Side-chain replacements in a minibinder against a glycosyltransferase 2-like protein

The target is a glycosyltransferase 2-like domain-containing protein from Bacteria candidate phyla.

Target sequence: MTVPVRYLRLDMDETTAADKYHVLSAIATEETAVYSSRHLMLRNHAVQTIIAMEITALPFLFYDLSKRGWGCHWQMAAVNEILKHNGLPEVKIPKIFWGRVRILQTYYVKYGLAHGYLKFNQRFNFWLKIYTWFLWQFWRAKMWFSVHKQR

Starting binder sequence: NPSPGEVSPEDEQRLFLGLFEELIELLREELAAVRAGDTEDTPYTEEQAERMLAFAEKMHAAAAAGNDDEEAIQAMLNAF

Computed backbone of the complex, before any changes:
Amino acid sequence: MTVPVRYLRLDMDETTAADKYHVLSAIATEETAVYSSRHLMLRNHAVQTIIAMEITALPFLFYDLSKRGWGCHWQMAAVNEILKHNGLPEVKIPKIFWGRVRILQTYYVKYGLAHGYLKFNQRFNFWLKIYTWFLWQFWRAKMWFSVHKQR
Amino acid sequence: NPSPGEVSPEDEQRLFLGLFEELIELLREELAAVRAGDTEDTPYTEEQAERMLAFAEKMHAAAAAGNDDEEAIQAMLNAF
């Protein structure tokens, strides 16, 4: 497979990580817009090139995830692959939230904050604590009910 | 251009408003299920679901107004 011509515009010898990420991210977003499957998104060359940036890409990926309300599936897939490649803990998301992109986004944002990939205003970290505590109360009750209903 | 991973205060507020809106939507769905008598996946009484929704709406309103009085917000959380 040949590298698409638009990737050749990256001047590899003097391109900063930020410049490289932003060019590739725009391409990845455009080229994966028609996909609904994370497996297909992972086959995208721009996504794979971002994954090849390894840990260096994580702050950029987590920043994008903190900013977007939807259309962040390729960023989540890329984070998962980089964490896996580096033997780092995965982002754990309760099964009852697997259809709710903004809630999935919350778990990635919390991970990014806990591991130093994201920085928020300190007062706004308080809001995240309230949100996640309340979500935890909801999830705990649903999980307990599901287990006891099964047997 | 900010350092990688730094989030502007405007983007932080947009994020939290969106998160609380999603939470409110989820709680409205739960309350509707309780009111319809669908108890298969709904462990809450109608009163509990109503209280959770009212609390989430208060938090959304506080975040929208830019209220960051942590003691007052913590007191609302403790009273829940």

All structures and outcomes here come from computation, and none is measured in an assay.

1. The first trial applies E21D/M59S to the starting binder, and the predicted effect is negative. Originally, binder E21 in helix 1 forms a salt bridge with target R102, while M59 in helix 2 rests against target W127 and I130. Aspartate shortens the acid's reach and serine removes hydrophobic bulk, so either could be responsible, but the variant's placement is too uncertain to read new contacts. The starting binder remains the parent sequence, the design on which the next trial builds.

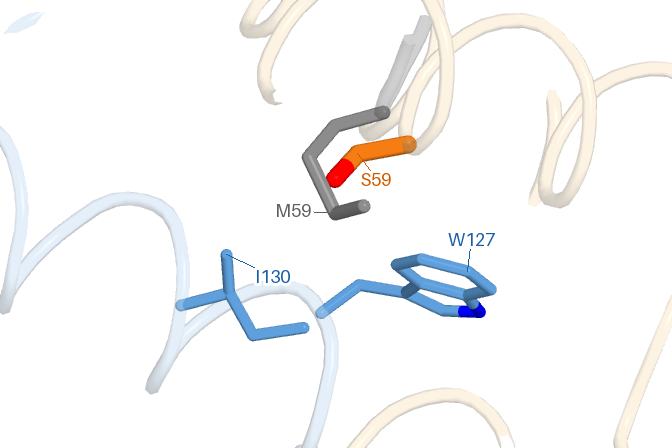
M59S beside target W127 and I130, with the old side chain in gray, the new one in orange and target residues in blue. The close-ups each come from a single predicted structure, whose polar contacts are dashed; the text goes by what most predictions agree on, which may be fewer bonds.

2. I73H, in helix 3, leaves the prediction essentially unchanged. Histidine lies against target F126 and W127 just as isoleucine does, which suggests that a more polar ring can cover these aromatic side chains about equally well. The parent sequence keeps I73.

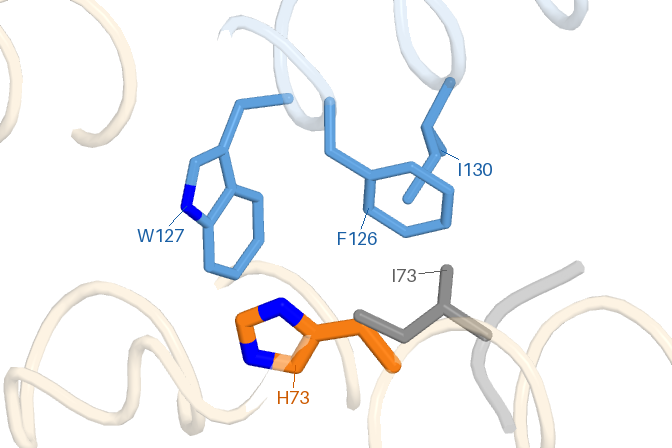
I73H with target F126, W127 and I130.

3. With A62Q in helix 2, the design comes out level with the parent sequence. Both alanine and glutamine touch target W127, and the longer side chain finds no additional partner for its amide. The replacement is not carried forward.

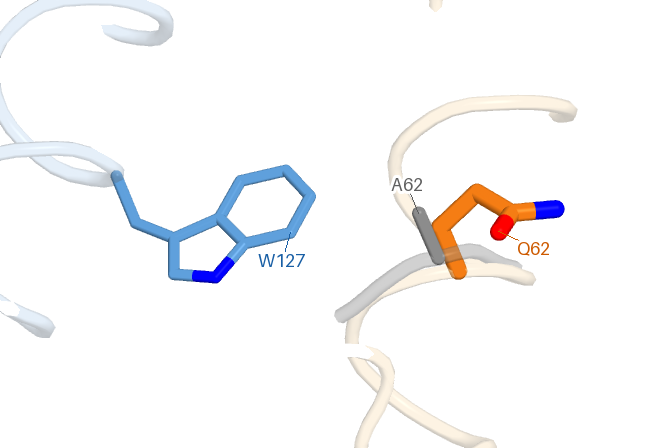
A62Q next to target W127.

4. P9F/L19R changes two positions in helix 1, and the predicted effect is neutral. Binder position 9 stays peripheral, grazing target F124 as proline and R123 as phenylalanine. Arginine at 19 retains leucine's contact with target Y131 and adds a hydrogen bond to target T106. Losses elsewhere may offset that bond: binder E22 and L26 disengage from target R100, and binder A63 from target W127. Neither replacement is kept.

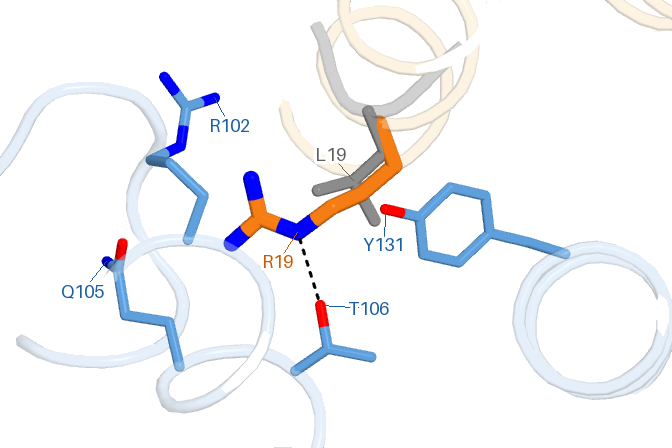
L19R among target R102, Q105, T106 and Y131.

5. Q74F, in helix 3, makes no appreciable difference to the prediction. Glutamine only brushes target F126, whereas phenylalanine settles against it. Pairing aromatic rings is chemically reasonable, but an added contact need not improve the complex as a whole. The parent sequence stays as it is.

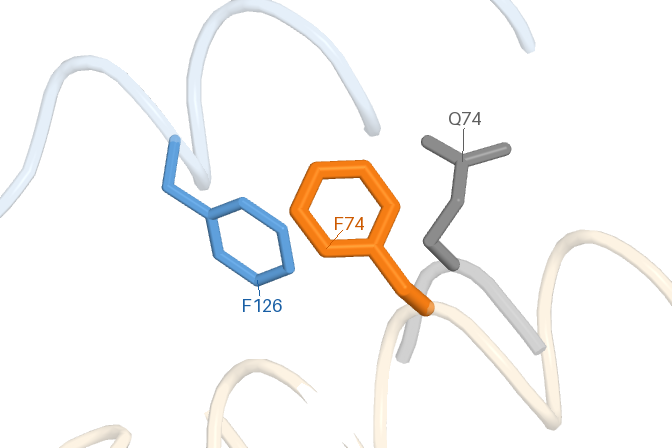
Q74F beside target F126.

6. E30M, in helix 1, comes out neither ahead nor behind. Methionine preserves the contact with target F138 but cannot form glutamate's salt bridge to target K142, and binder D41 and P43 also let go of that lysine. Gains may compensate, as binder L23 reaches target F138 and binder Y44 hydrogen-bonds to target Q137. The binder retains E30.

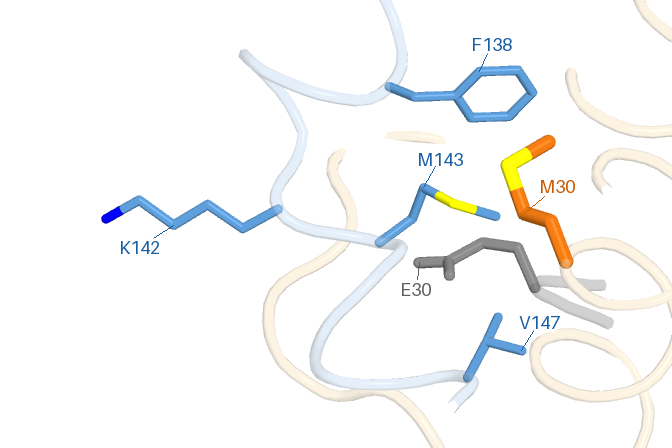
E30M with target F138, K142, M143 and V147.

7. F55L, in helix 2, is predicted to stabilize the complex. Both side chains meet target F134, so the difference seems to lie in their surroundings. Binder A56 now reaches target F134, binder F20 meets target I130, and binder Y44 hydrogen-bonds to the backbone of target Q137. Some contacts lapse, including those of binder E22 and L26 with target R100. The smaller leucine may let its neighbors sit closer to the target helix. F55L enters the parent sequence.

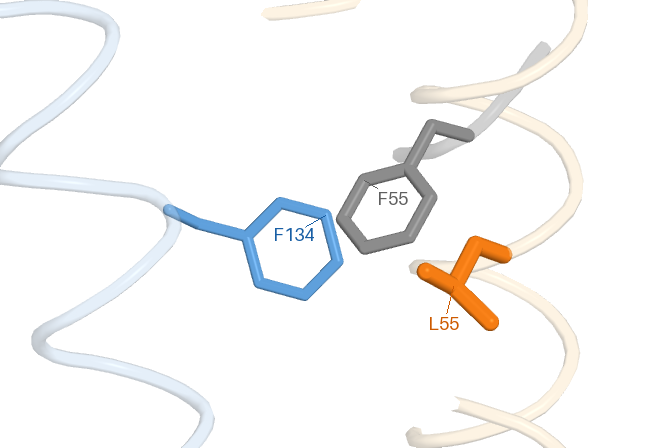
F55L against target F134.

8. For A62D, in helix 2, the predicted effect is negligible. Aspartate touches target W127 as alanine does, and its charge gains no partner. Taken with the glutamine of trial 3, this suggests a position that tolerates polar side chains without profiting from them. Alanine stays.

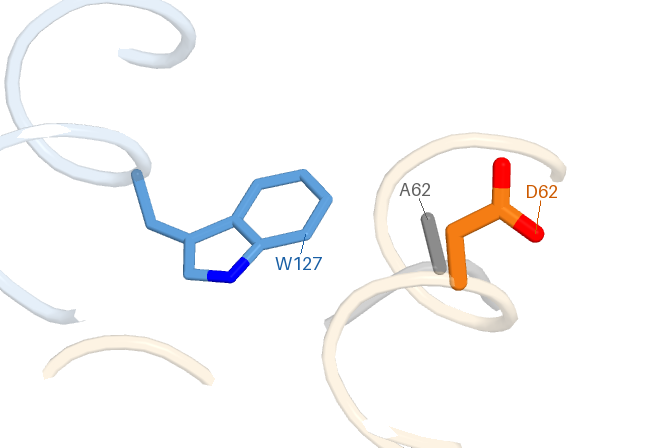
A62D near target W127, with the old binder laid onto the new pose.

9. The loop replacements T42I/D68Y finish about even with the parent sequence. Binder position 42 only skims target F145 with either side chain. At 68, aspartate has marginal contact with target R123, while tyrosine lies against target R123, F126 and W127 and hydrogen-bonds to the tryptophan. The contacts do not explain why this fuller engagement brings no benefit. Both replacements are set aside.

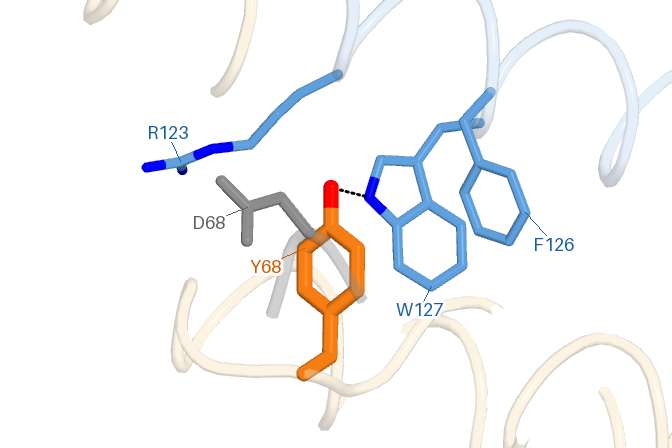
D68Y with target R123, F126 and W127, the old binder superimposed on the new pose.

10. E12Q/R14D, in helix 1, comes out far ahead in the prediction. Glutamine at 12 keeps glutamate's contacts with target F120 and F124 and its hydrogen bond to the N121 backbone, though not the bond to that residue's side chain. Binder R14 has no consistent partner, whereas D14 touches target R68, which also gains a salt bridge from binder E21. Exchanging a positive charge for a negative one near this arginine plausibly helps, but the trial cannot apportion credit between the replacements. Both join the parent sequence.

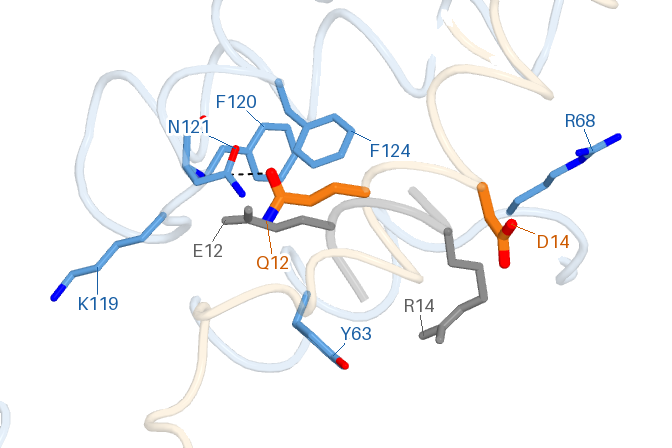
E12Q/R14D with target Y63, R68, K119, F120, N121 and F124.

11. L19F, in helix 1, has a large positive predicted effect. Leucine touches target R102 and Y131, and phenylalanine extends that reach to Q105, T106, V109 and L128. The ring appears to fill a pocket between target helices that leucine occupies only partly. Nearby, binder D11 gains a salt bridge to target K67, and binder Q12 and Q13 gain hydrogen bonds to target N121 and R123, respectively, while backbone bonds from binder G5 and V7 to target K119 disappear. The parent sequence now carries F19.

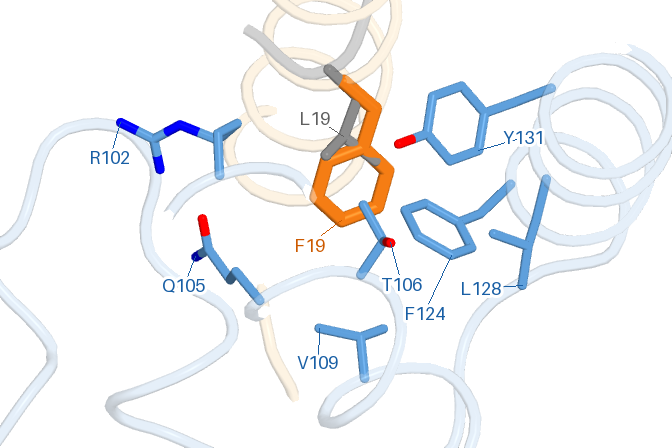
L19F among target R102, Q105, T106, V109, F124, L128 and Y131.

12. F19V, at the same position, is predicted to destabilize the complex greatly. Valine reaches only target R102 and Y131, leaving the rest of the pocket untouched. The polar links to target K67, N121 and R123 that arrive with phenylalanine vanish, and the backbone bonds to target K119 return. This reversal supports the inference that a ring here helps seat the neighboring stretch of helix 1. Phenylalanine is retained.

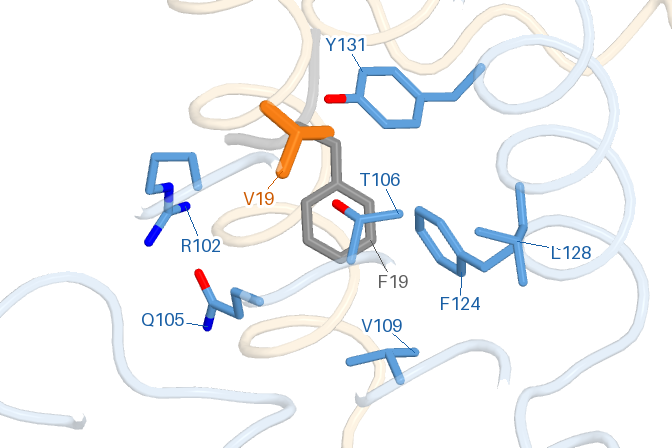
F19V among target R102, Q105, T106, V109, F124, L128 and Y131.

13. D41H/A56F comes out behind in the prediction. At binder loop position 41, histidine keeps the backbone hydrogen bond to target K142 but forfeits aspartate's salt bridge to target K149. At 56 in helix 2, phenylalanine touches target F134 as alanine does, yet binder F20 loses target I130 and F134, and binder F19 loses target L128. The missing charge, crowding by the new ring, or both could account for the setback. The pair is dropped.

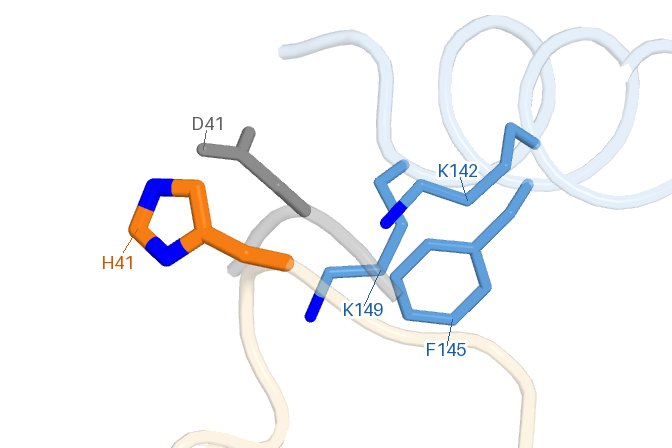
D41H with target K142, F145 and K149.

14. P43G, in the loop between helices 1 and 2, is neutral in the prediction. Proline sits against target A141 and F145, which glycine scarcely reaches. Since thinning these contacts has no evident cost, they probably contribute little. The parent sequence keeps its proline.

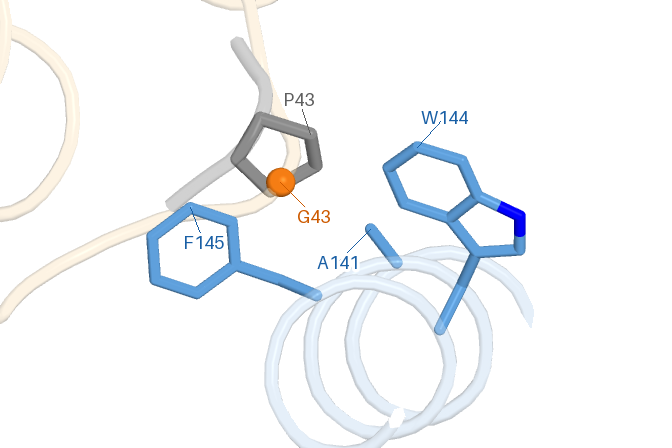
P43G beside target A141, W144 and F145.

15. With L26D/I73Y, the predicted effect is strongly negative. Binder L26 in helix 1 leans on target R100 and F138, whereas aspartate makes only glancing contact with target F138 and W139. Tyrosine at 73 in helix 3 preserves isoleucine's contacts with target F126, W127 and I130 and adds a hydrogen bond to W127. Farther away, binder Q12 and Q13 lose hydrogen bonds to target N121 and R123. Putting a charge beside an aromatic surface is a plausible cause, although the bulkier tyrosine cannot be ruled out. Neither is adopted.

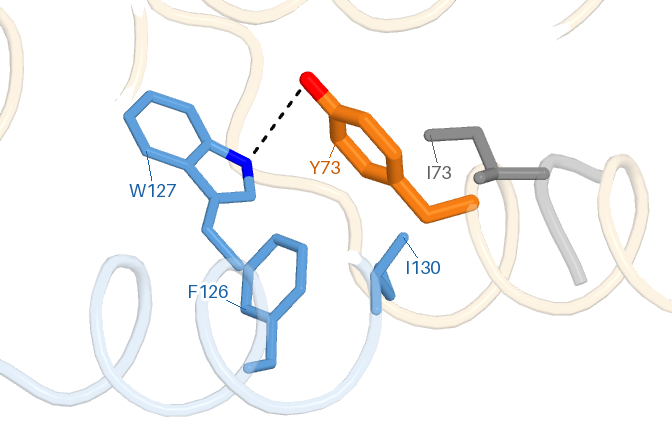
I73Y with target F126, W127 and I130.

16. N1H, at the binder's amino terminus, leaves the prediction about where it stands. Asparagine has only a faint contact with target A18, and histidine has no lasting one, as fits a position on the fringe of the interface. The parent sequence is unchanged.

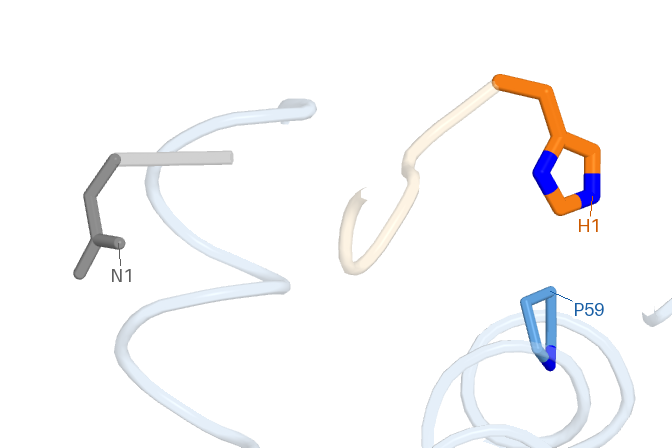
N1H and target P59, with the old binder overlaid on the new pose.

17. F19Y, in helix 1, is predicted to destabilize the complex. Tyrosine keeps target L128 and Y131 but leaves R102, Q105, T106 and V109, lying instead against target S66, R68 and F124 and hydrogen-bonding to the S66 backbone. The salt bridge from binder D11 to target K67 is also lost. The hydroxyl's need for a partner may draw the ring out of the seat that suits phenylalanine. The replacement is not kept.

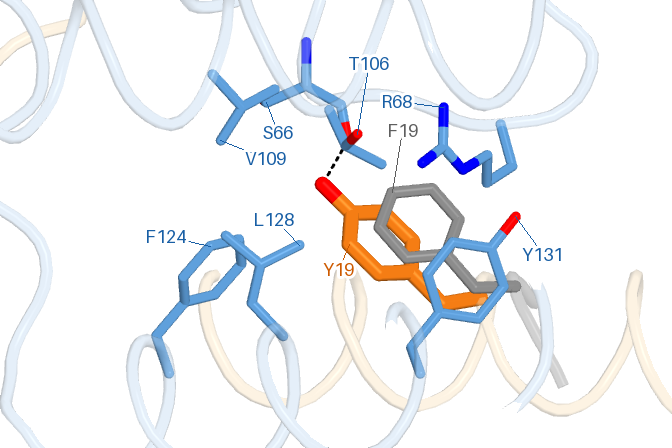
F19Y among target S66, R68, T106, V109, F124, L128 and Y131.

The best design overall is the one from trial 11, which carries E12Q/R14D/L19F/F55L. It comes out far ahead of the starting binder in the prediction, and its interface is modelled with confidence.

Final binder sequence: NPSPGEVSPEDQQDLFLGFFEELIELLREELAAVRAGDTEDTPYTEEQAERMLALAEKMHAAAAAGNDDEEAIQAMLNAF

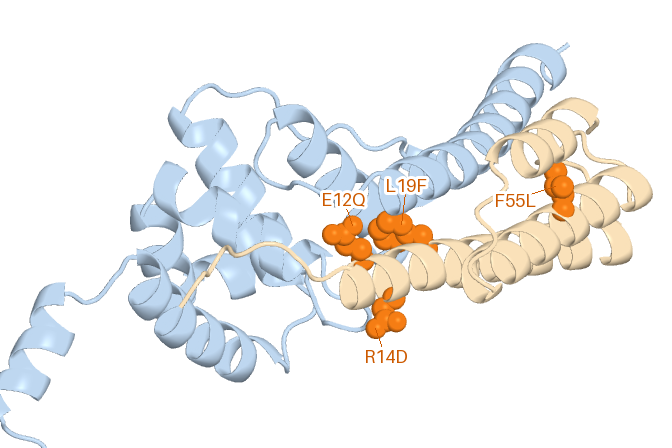
The whole final complex, with the target in pale blue, the binder in pale orange and the side chains that differ from the start as orange spheres.

Against this target, the predictions most clearly favor phenylalanine at binder position 19, in the pocket lined by target R102, Q105, T106, V109, L128 and Y131. Leucine and valine fall far behind it, and tyrosine also trails. Alongside, binder F16, F20, L23, M59, I73 and L77 cover a largely aromatic target surface running from F124 to F134. Greater bulk is not always favored there, since leucine outperforms phenylalanine at binder position 55.

Around this hydrophobic center, the predictions favor binder Q12 and D14 as a pair, next to target N121 and R68. Binder acids meet the target's basic residues, with D11 at K67, E21 at R68, E22 and E29 at R100, E30 at K142 and D41 at K149, although methionine can stand in for E30. Binder positions 1, 43, 62 and 74 appear indifferent to the replacements tried.

The predictions argue against aspartate at binder position 26 with tyrosine at 73, shortening 21 and 59 together, and removing the acid at 41 while enlarging 56, though each warning rests on a pair of replacements. Overall, they favor a well-fitted nonpolar center with complementary charges around it, and an extra hydrogen bond or aromatic contact does not by itself ensure a gain.